The binder covers a stretch of β-sheet and its flanking loops on Imm1, an immunity protein from Actinomycetes. This surface mixes aromatic and aliphatic side chains with charged ones and exposed backbone.

Target sequence: MTIPMLQALEADGTPWDDPTEEQLHDLLANMTLTWRFVIVRRLDLEPADQHYMQVHLNDDLSYQLEYREGGPDKHFQACFDTRDQGPFAVEPVAEVLRDWAFGRSSWRQALPWVPFTALPQPGSRVTLP

The binder is a 71-residue miniprotein with three helices.

Starting sequence: KPESEMSYQERAALYNRRIQENIARGPTEAEIALVISAFIAWLIKSEKDGENPSLEEKTDYLMRLIYKIFF

Here is the predicted structure of the unmutated complex.
């Protein structure tokens, strides 16, 4: 078995080796507020654990995207609100993810990326006793 | 430690814990309201667009909302 170039990971831990562009779309479309993130790793880039993009579904059904590019000092985020196209509108988000995953540079200008620590983290409920 | 300093494995563990905490709490009033408001918004938009969704289409849309928000 060859080592994959990409690996997607669903929120329940299910891995997808070398997902196609259509499979990446479907992974995002199947996200729910329970299983609310997908992470894709670029295994063709070094260091191995420092090149990934995460798509996170917020409580209000907007999205947050994050990418890491070589180390914790190179971690960025952007909000992507597609709710004006309905609660199931995932194609604009999928386009960004696919462009990143397959090395097409247009994703860099697609969103107003800021350092991850520059914005509040994506919504997570406070745990009560 | 800040999430930006976490390894891939540390972030995955943190997010998995957050997911388990959310599952344990169950549906909230806000989540229920989100289903209702999104369904009503879709019905209103359908009427404005001149569409007349069938009972089956309405049921399907509602079930998709329920799945996306609760499951």
């Amino acid at each position: 078995m060859t080592i994959p170039m990409l690996q997607a990971l669903e929120a329940d831990g299910t891995p997808w080796d070398d997902p196609t562009e259509e499979q990446l779309h479907d992974l995002l479309a199947n996200m729910t507020l329970t299983w609310r993130f997908v992470i894709v790793r670029r295994l063709d880039l070094e260091p191995a654990d420092q090149h990934y993009m995460q798509v996170h579904l917020n409580d209000d059904l907007s999205y947050q995207l994050e990418y890491r590019e070589g180390g914790p000092d190179k971690h960025f985020q952007a909000c992507f609100d597609t709710r004006d196209q309905g609660p199931f509108a995932v194609e604009p988000v999928a386009e960004v993810l696919r462009d990143w995953a397959f090395g097409r540079s247009s994703w860099r200008q697609a969103l107003p990326w800021v350092p991850f620590t520059a914005l509040p983290q994506p919504g997570s409920r406070v745990t009560l006793p | 430690k800040p999430e930006s300093e976490m390894s891939y494995q540390e972030r995955a563990a943190l997010y998995n814990r957050r997911i388990q905490e959310n599952i344990a709490r169950g549906p909230t009033e806000a989540e229920i309201a989100l289903v209702i408001s999104a369904f009503i918004a879709w019905l209103i938009k359908s009427e404005k667009d001149g569409e007349n969704p069938s009972l089956e289409e309405k049921t399907d849309y509602l079930m998709r909302l329920i799945y996306k928000i609760f499951f």

All structures and binding effects here are computed rather than measured, and they may be mistaken. Each mutant is made from, and compared with, the best design up to that point, called the baseline.

The first mutant, p.Arg18Glu, reverses the charge of a residue in the binder's first helix that has no lasting contact with the target. It is strongly favored by the calculation and becomes the baseline. Glu18 has no stable partner either, but binder Tyr8 gains a hydrogen bond to target Arg41 and contact with Asp49, while binder Ala12 meets target Phe37. The benefit may be indirect, since contacts at position 18 do not explain it.

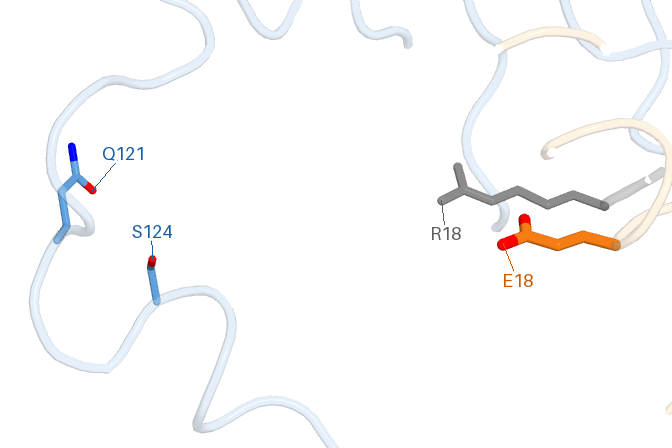
The p.Arg18Glu site, with the old side chain in gray, the new one in orange, and target Gln121 and Ser124 in blue. Throughout, dashed lines are the polar contacts of just the one model drawn; the text counts only contacts that most of the models share.

In p.Tyr8Trp, a larger ring replaces a tyrosine that lies against target Leu9, Ile39, Arg41, Asp49 and Tyr52 and hydrogen-bonds to Arg41. Predicted binding is about the same, so the baseline stands. Tryptophan keeps most of the packing but loses Asp49 and the hydrogen bond, which may offset its extra surface.

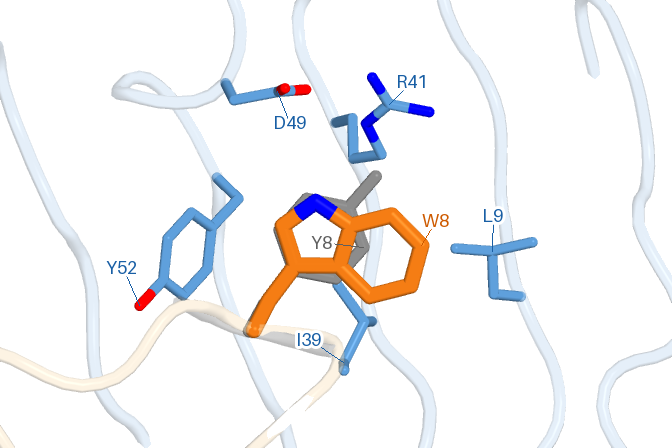
The p.Tyr8Trp edit among target Leu9, Ile39, Arg41, Asp49 and Tyr52.

Binder Ile69, in the third helix, rests against target Leu33 and Leu61, and p.Ile69Met gives it a longer, unbranched chain. This mutant comes out far behind in the prediction. It cannot be placed reliably on the target, so its contacts are unknown. The leucine patch may need the compact, branched shape of isoleucine.

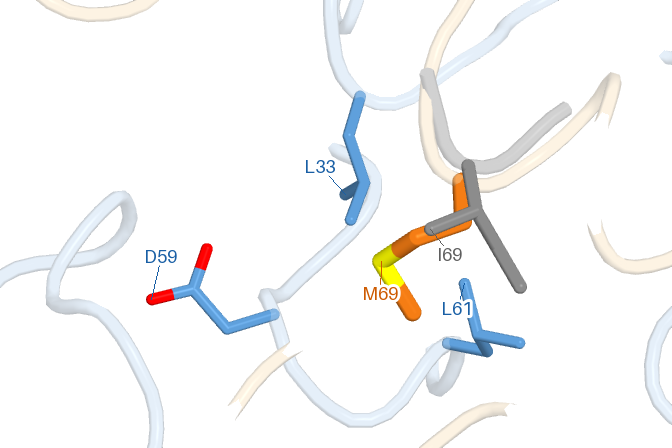
The p.Ile69Met edit with target Leu33, Asp59 and Leu61.

The edit p.Arg11Val removes a first-helix arginine that forms a salt bridge with target Glu66. It is predicted to impair binding severely. Valine only grazes target Gln54, and the bond from binder Tyr8 to target Arg41 also disappears. The likely cause is that a short, neutral side chain can neither reach nor pair with the glutamate.

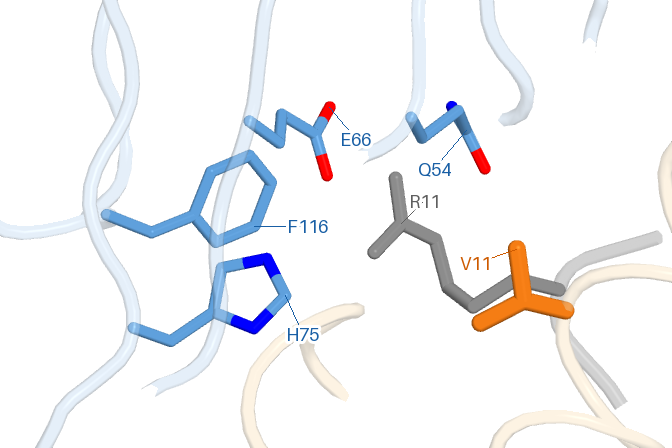
Target Gln54, Glu66, His75 and Phe116 around p.Arg11Val.

In the binder's opening loop, p.Glu3Ile changes a glutamate that leans on target Phe116. The mutant is predicted to bind worse. Isoleucine touches the same ring, and binder Arg11 even gains a hydrogen bond to target His75, so the contacts leave this result unexplained.

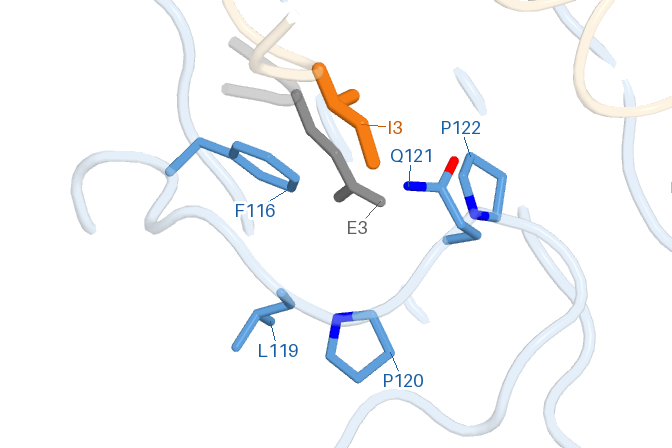
The p.Glu3Ile edit beside target Phe116, Leu119, Pro120, Gln121 and Pro122.

With p.Ile19Gly, the first helix loses a side chain that contacts target Thr34. This mutant comes out ahead in the prediction, and the edit is carried forward. Gly19 only brushes target Thr34 and Trp35. Farther away, the backbone of binder Met6 bonds to target Tyr52, and binder Tyr8 trades its bond to target Arg41 for one to the Gln7 backbone. Glycine usually destabilizes helices, but removing bulk here may let the helix settle differently against the sheet.

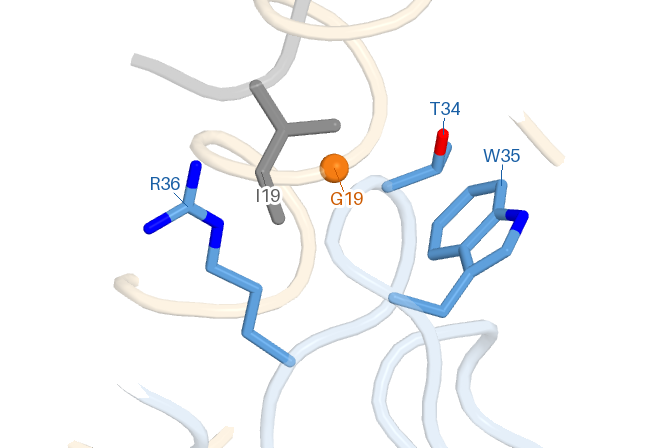
The p.Ile19Gly edit opposite target Thr34, Trp35 and Arg36.

Binder Ala12 makes only light contact with target Leu9, Phe37 and Ile39, and p.Ala12Phe puts a ring in its place. The calculation disfavors it. Phenylalanine lies against target Leu9, Ala11 and Gly13, but binder Met6 loses its backbone bonds to target Tyr52 and Arg68. The ring probably makes room for itself by displacing the neighboring binder loop.

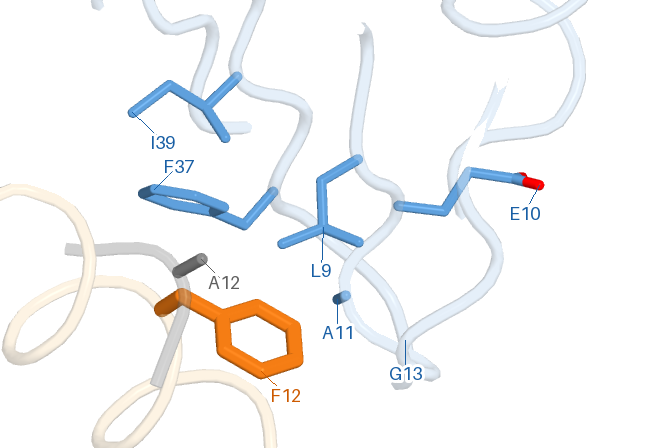
The p.Ala12Phe edit with target Leu9, Ala11, Gly13, Phe37 and Ile39.

The third-helix edit p.Tyr61Met replaces a ring that sits against target Pro87 and Phe88. It comes out behind in the prediction. Methionine retains Phe88 but lets go of Pro87, and contacts shift elsewhere, including a new salt bridge from binder Glu18 to target Arg36. A broad, flat ring seems better suited to covering both target loop residues.

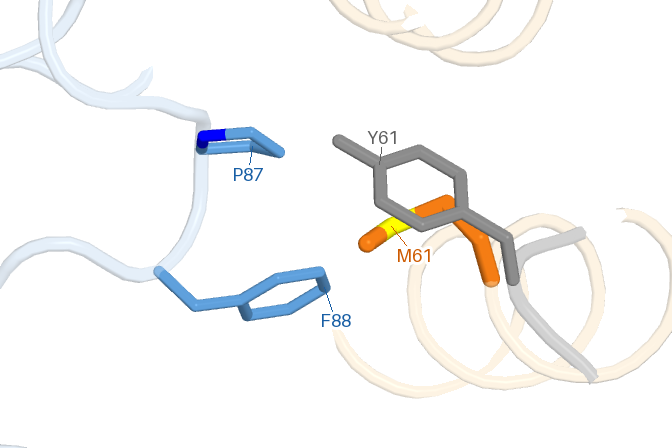
Target Pro87 and Phe88 beside p.Tyr61Met.

Binder Tyr15 spans target Phe37 and His56 on the sheet, and p.Tyr15Ile makes it aliphatic. Binding is predicted to be worse. Isoleucine keeps only the contact with Phe37, which suggests that the reach of the aromatic ring matters as well as its hydrophobicity.

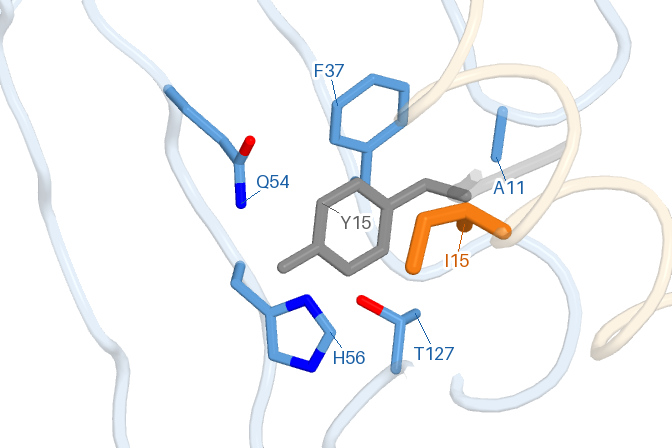
The p.Tyr15Ile edit with target Ala11, Phe37, Gln54, His56 and Thr127.

The edit p.Lys68Tyr alters a third-helix lysine that hydrogen-bonds to the backbone of target Met31, pairs its own backbone with that of Leu33, and touches Phe88. It is heavily disfavored by the calculation. Tyrosine preserves the backbone pairing and contacts target Leu57, Leu61, Pro87 and Phe88, but the Met31 bond is gone. Wider packing apparently cannot replace that polar anchor.

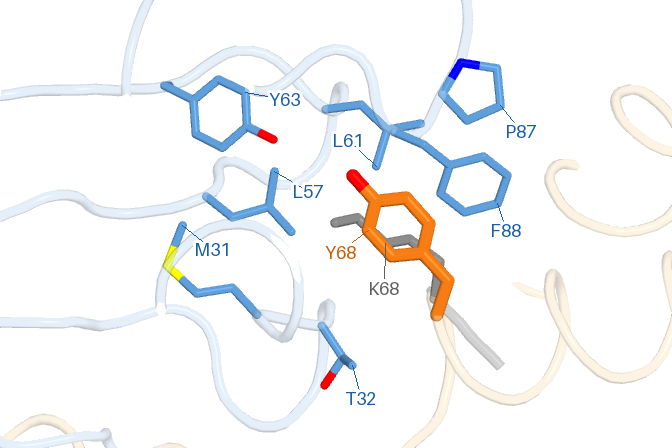
The p.Lys68Tyr edit among target Met31, Leu57, Leu61, Pro87 and Phe88.

In the first helix, p.Asn16Ser shortens a residue that hydrogen-bonds to the backbone of target Ala11. The edit is predicted to impair binding. Serine still makes that bond, although binder Asn22 loses its hold on target Thr34. Perhaps the shorter side chain keeps its partner only through a shift of the helix.

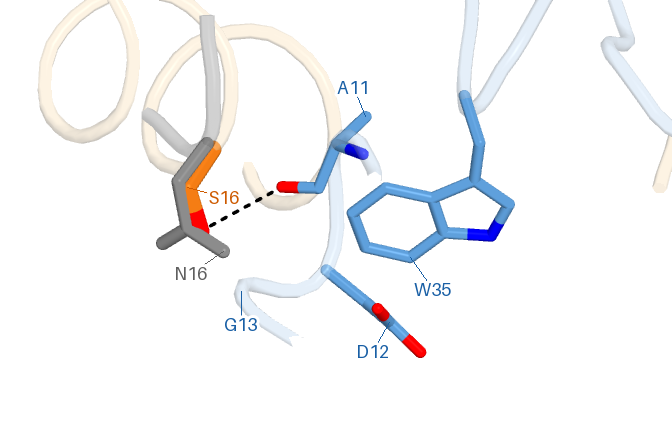
Target Ala11, Asp12, Gly13 and Trp35 around p.Asn16Ser.

Binder Glu5, in the opening loop, just skims target Arg68 and Pro72, and p.Glu5Gln removes its charge. The prediction is essentially unchanged, and the baseline is kept. Glutamine settles against Pro72, but this peripheral contact seems to be worth little.

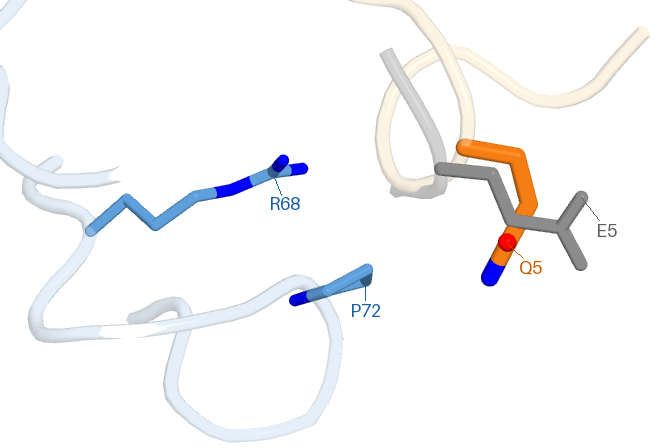
The p.Glu5Gln edit near target Arg68 and Pro72.

The edit p.Tyr8Lys replaces a tyrosine that now hydrogen-bonds to target Gln7, shares a backbone bond with Asp49, and nestles among Leu9, Ile39, Val40, Arg41, Asp49 and Tyr52. The mutant is predicted to bind far worse. Lysine retains only Ile39 and Arg41, and puts its positive charge close to that arginine. Lost ring packing and charge repulsion probably both contribute.

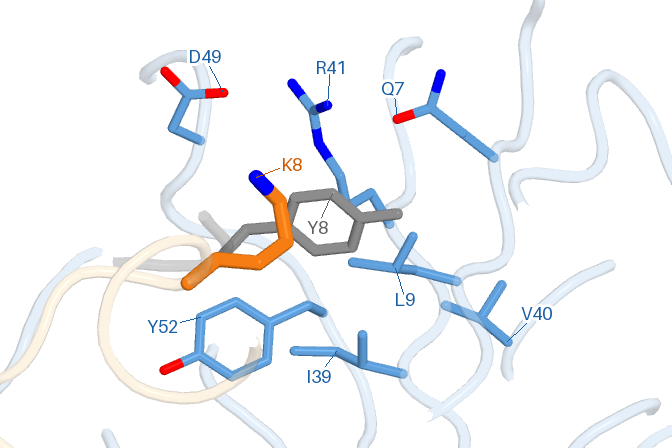
The p.Tyr8Lys edit with target Gln7, Leu9, Ile39, Val40, Arg41, Asp49 and Tyr52.

On the third helix, p.Arg64Val shortens an arginine that lies against target Phe88. This mutant is disfavored by the calculation. Valine makes no sustained target contact, and the binder's opening loop loses contacts with target Phe116 and Arg68. Arginine's length likely matters for reaching the ring, and valine is also a poorer helix former.

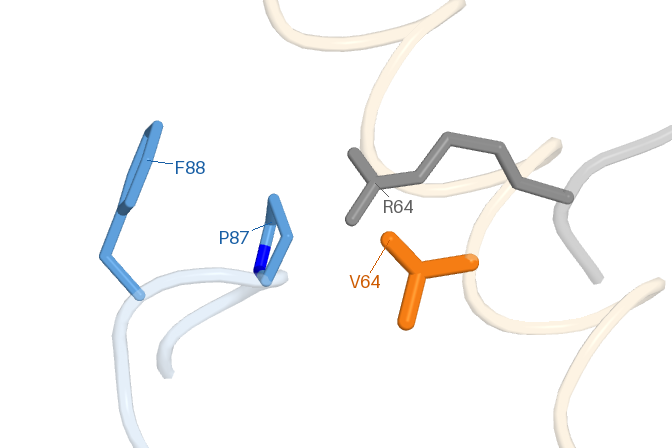
The p.Arg64Val edit next to target Pro87 and Phe88.

With p.Glu5Arg, the loop glutamate that lightly touches target Arg68 and Pro72 takes the opposite charge. The mutant comes out level in the prediction and is not carried forward. Arginine contacts Pro72 and forms a salt bridge with target Asp73. Such a pair may gain little at the rim of an interface, where water competes for both charges.

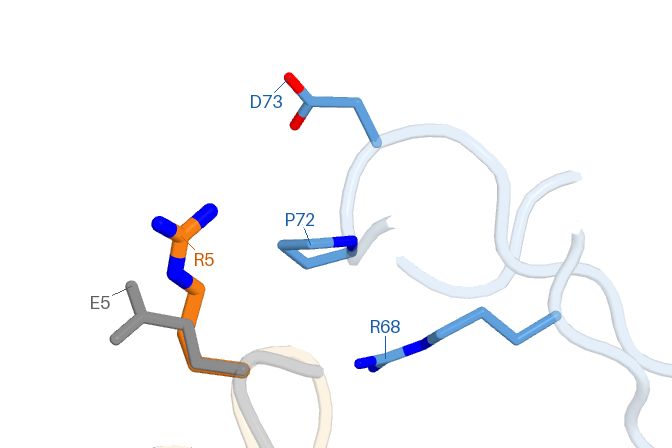
Target Arg68, Pro72 and Asp73 around p.Glu5Arg.

The edit p.Tyr8Trp is next made on the baseline carrying Gly19, where the tyrosine bonds to target Gln7 and the Asp49 backbone and fills the site around Leu9, Ile39, Arg41 and Tyr52. It is predicted to improve binding and joins the baseline. Tryptophan lies against target Ile39, Arg41, Asp49 and Tyr52 and hydrogen-bonds to Asp49, while binder Gln20 gains contact with target Trp35. The same edit was neutral earlier, when it made no Asp49 bond, so Gly19 may allow a placement that suits the larger ring.

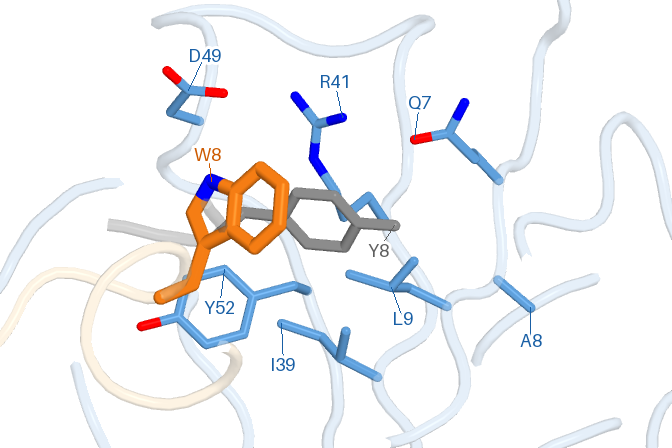
The p.Tyr8Trp edit with target Gln7, Leu9, Ile39, Arg41, Asp49 and Tyr52.

Binder Asn16 now hydrogen-bonds to the backbone of target Ala11 and Asp12, and p.Asn16Val makes it nonpolar. The mutant comes out behind in the prediction. Valine touches target Phe37, but its side chain cannot form those bonds, and binder Trp8 loses contact with target Ile39. Together with the serine result, this suggests that both the length and the polarity of asparagine count.

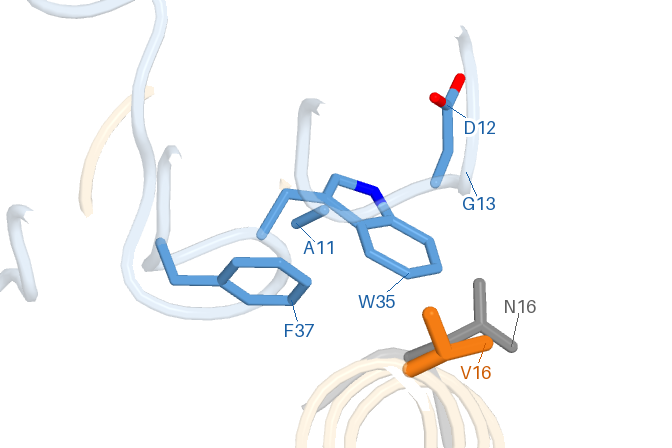
The p.Asn16Val edit among target Ala11, Asp12, Gly13, Trp35 and Phe37.

The best design overall is p.Tyr8Trp/p.Arg18Glu/p.Ile19Gly, which is predicted to bind far better than the start and is modelled with a confident interface.

Final sequence: KPESEMSWQERAALYNREGQENIARGPTEAEIALVISAFIAWLIKSEKDGENPSLEEKTDYLMRLIYKIFF

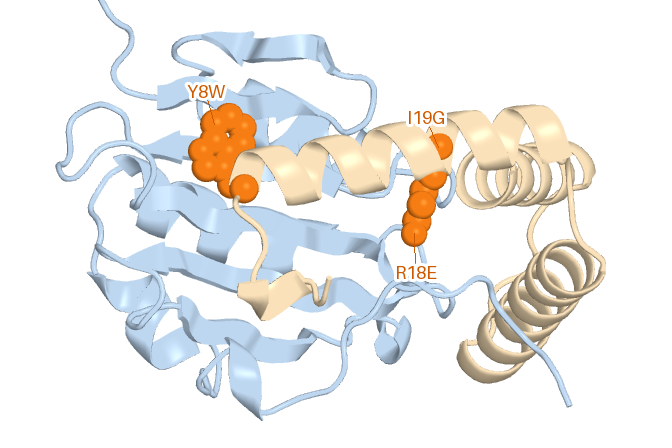
The whole final complex, with the target in pale blue, the binder in pale orange, and side chains that differ from the start as orange spheres.

Along the binder's first helix, the predictions favor a large aromatic at position 8 against target Ile39, Arg41 and Tyr52, with tryptophan ahead of tyrosine once Gly19 is present. They also favor arginine at 11 for target Glu66, a small residue at 12, tyrosine at 15 across target Phe37 and His56, and asparagine at 16 for the target backbone at Ala11 and Asp12. Glutamate at 18 and glycine at 19 are preferred despite little direct contact, as is glutamate over isoleucine at loop position 3. Position 5 tolerates either charge or none.

On the third helix, the calculation prefers tyrosine at 61 and arginine at 64 against target Phe88, lysine at 68 for the backbone of target Met31, and isoleucine at 69 against target Leu33 and Leu61. The changes most worth avoiding, by predicted cost, are lysine at binder position 8, loss of the polar anchors at 11 and 68, and methionine at 69. Added hydrophobic contact is generally not favored here when it comes at the expense of existing hydrogen bonds.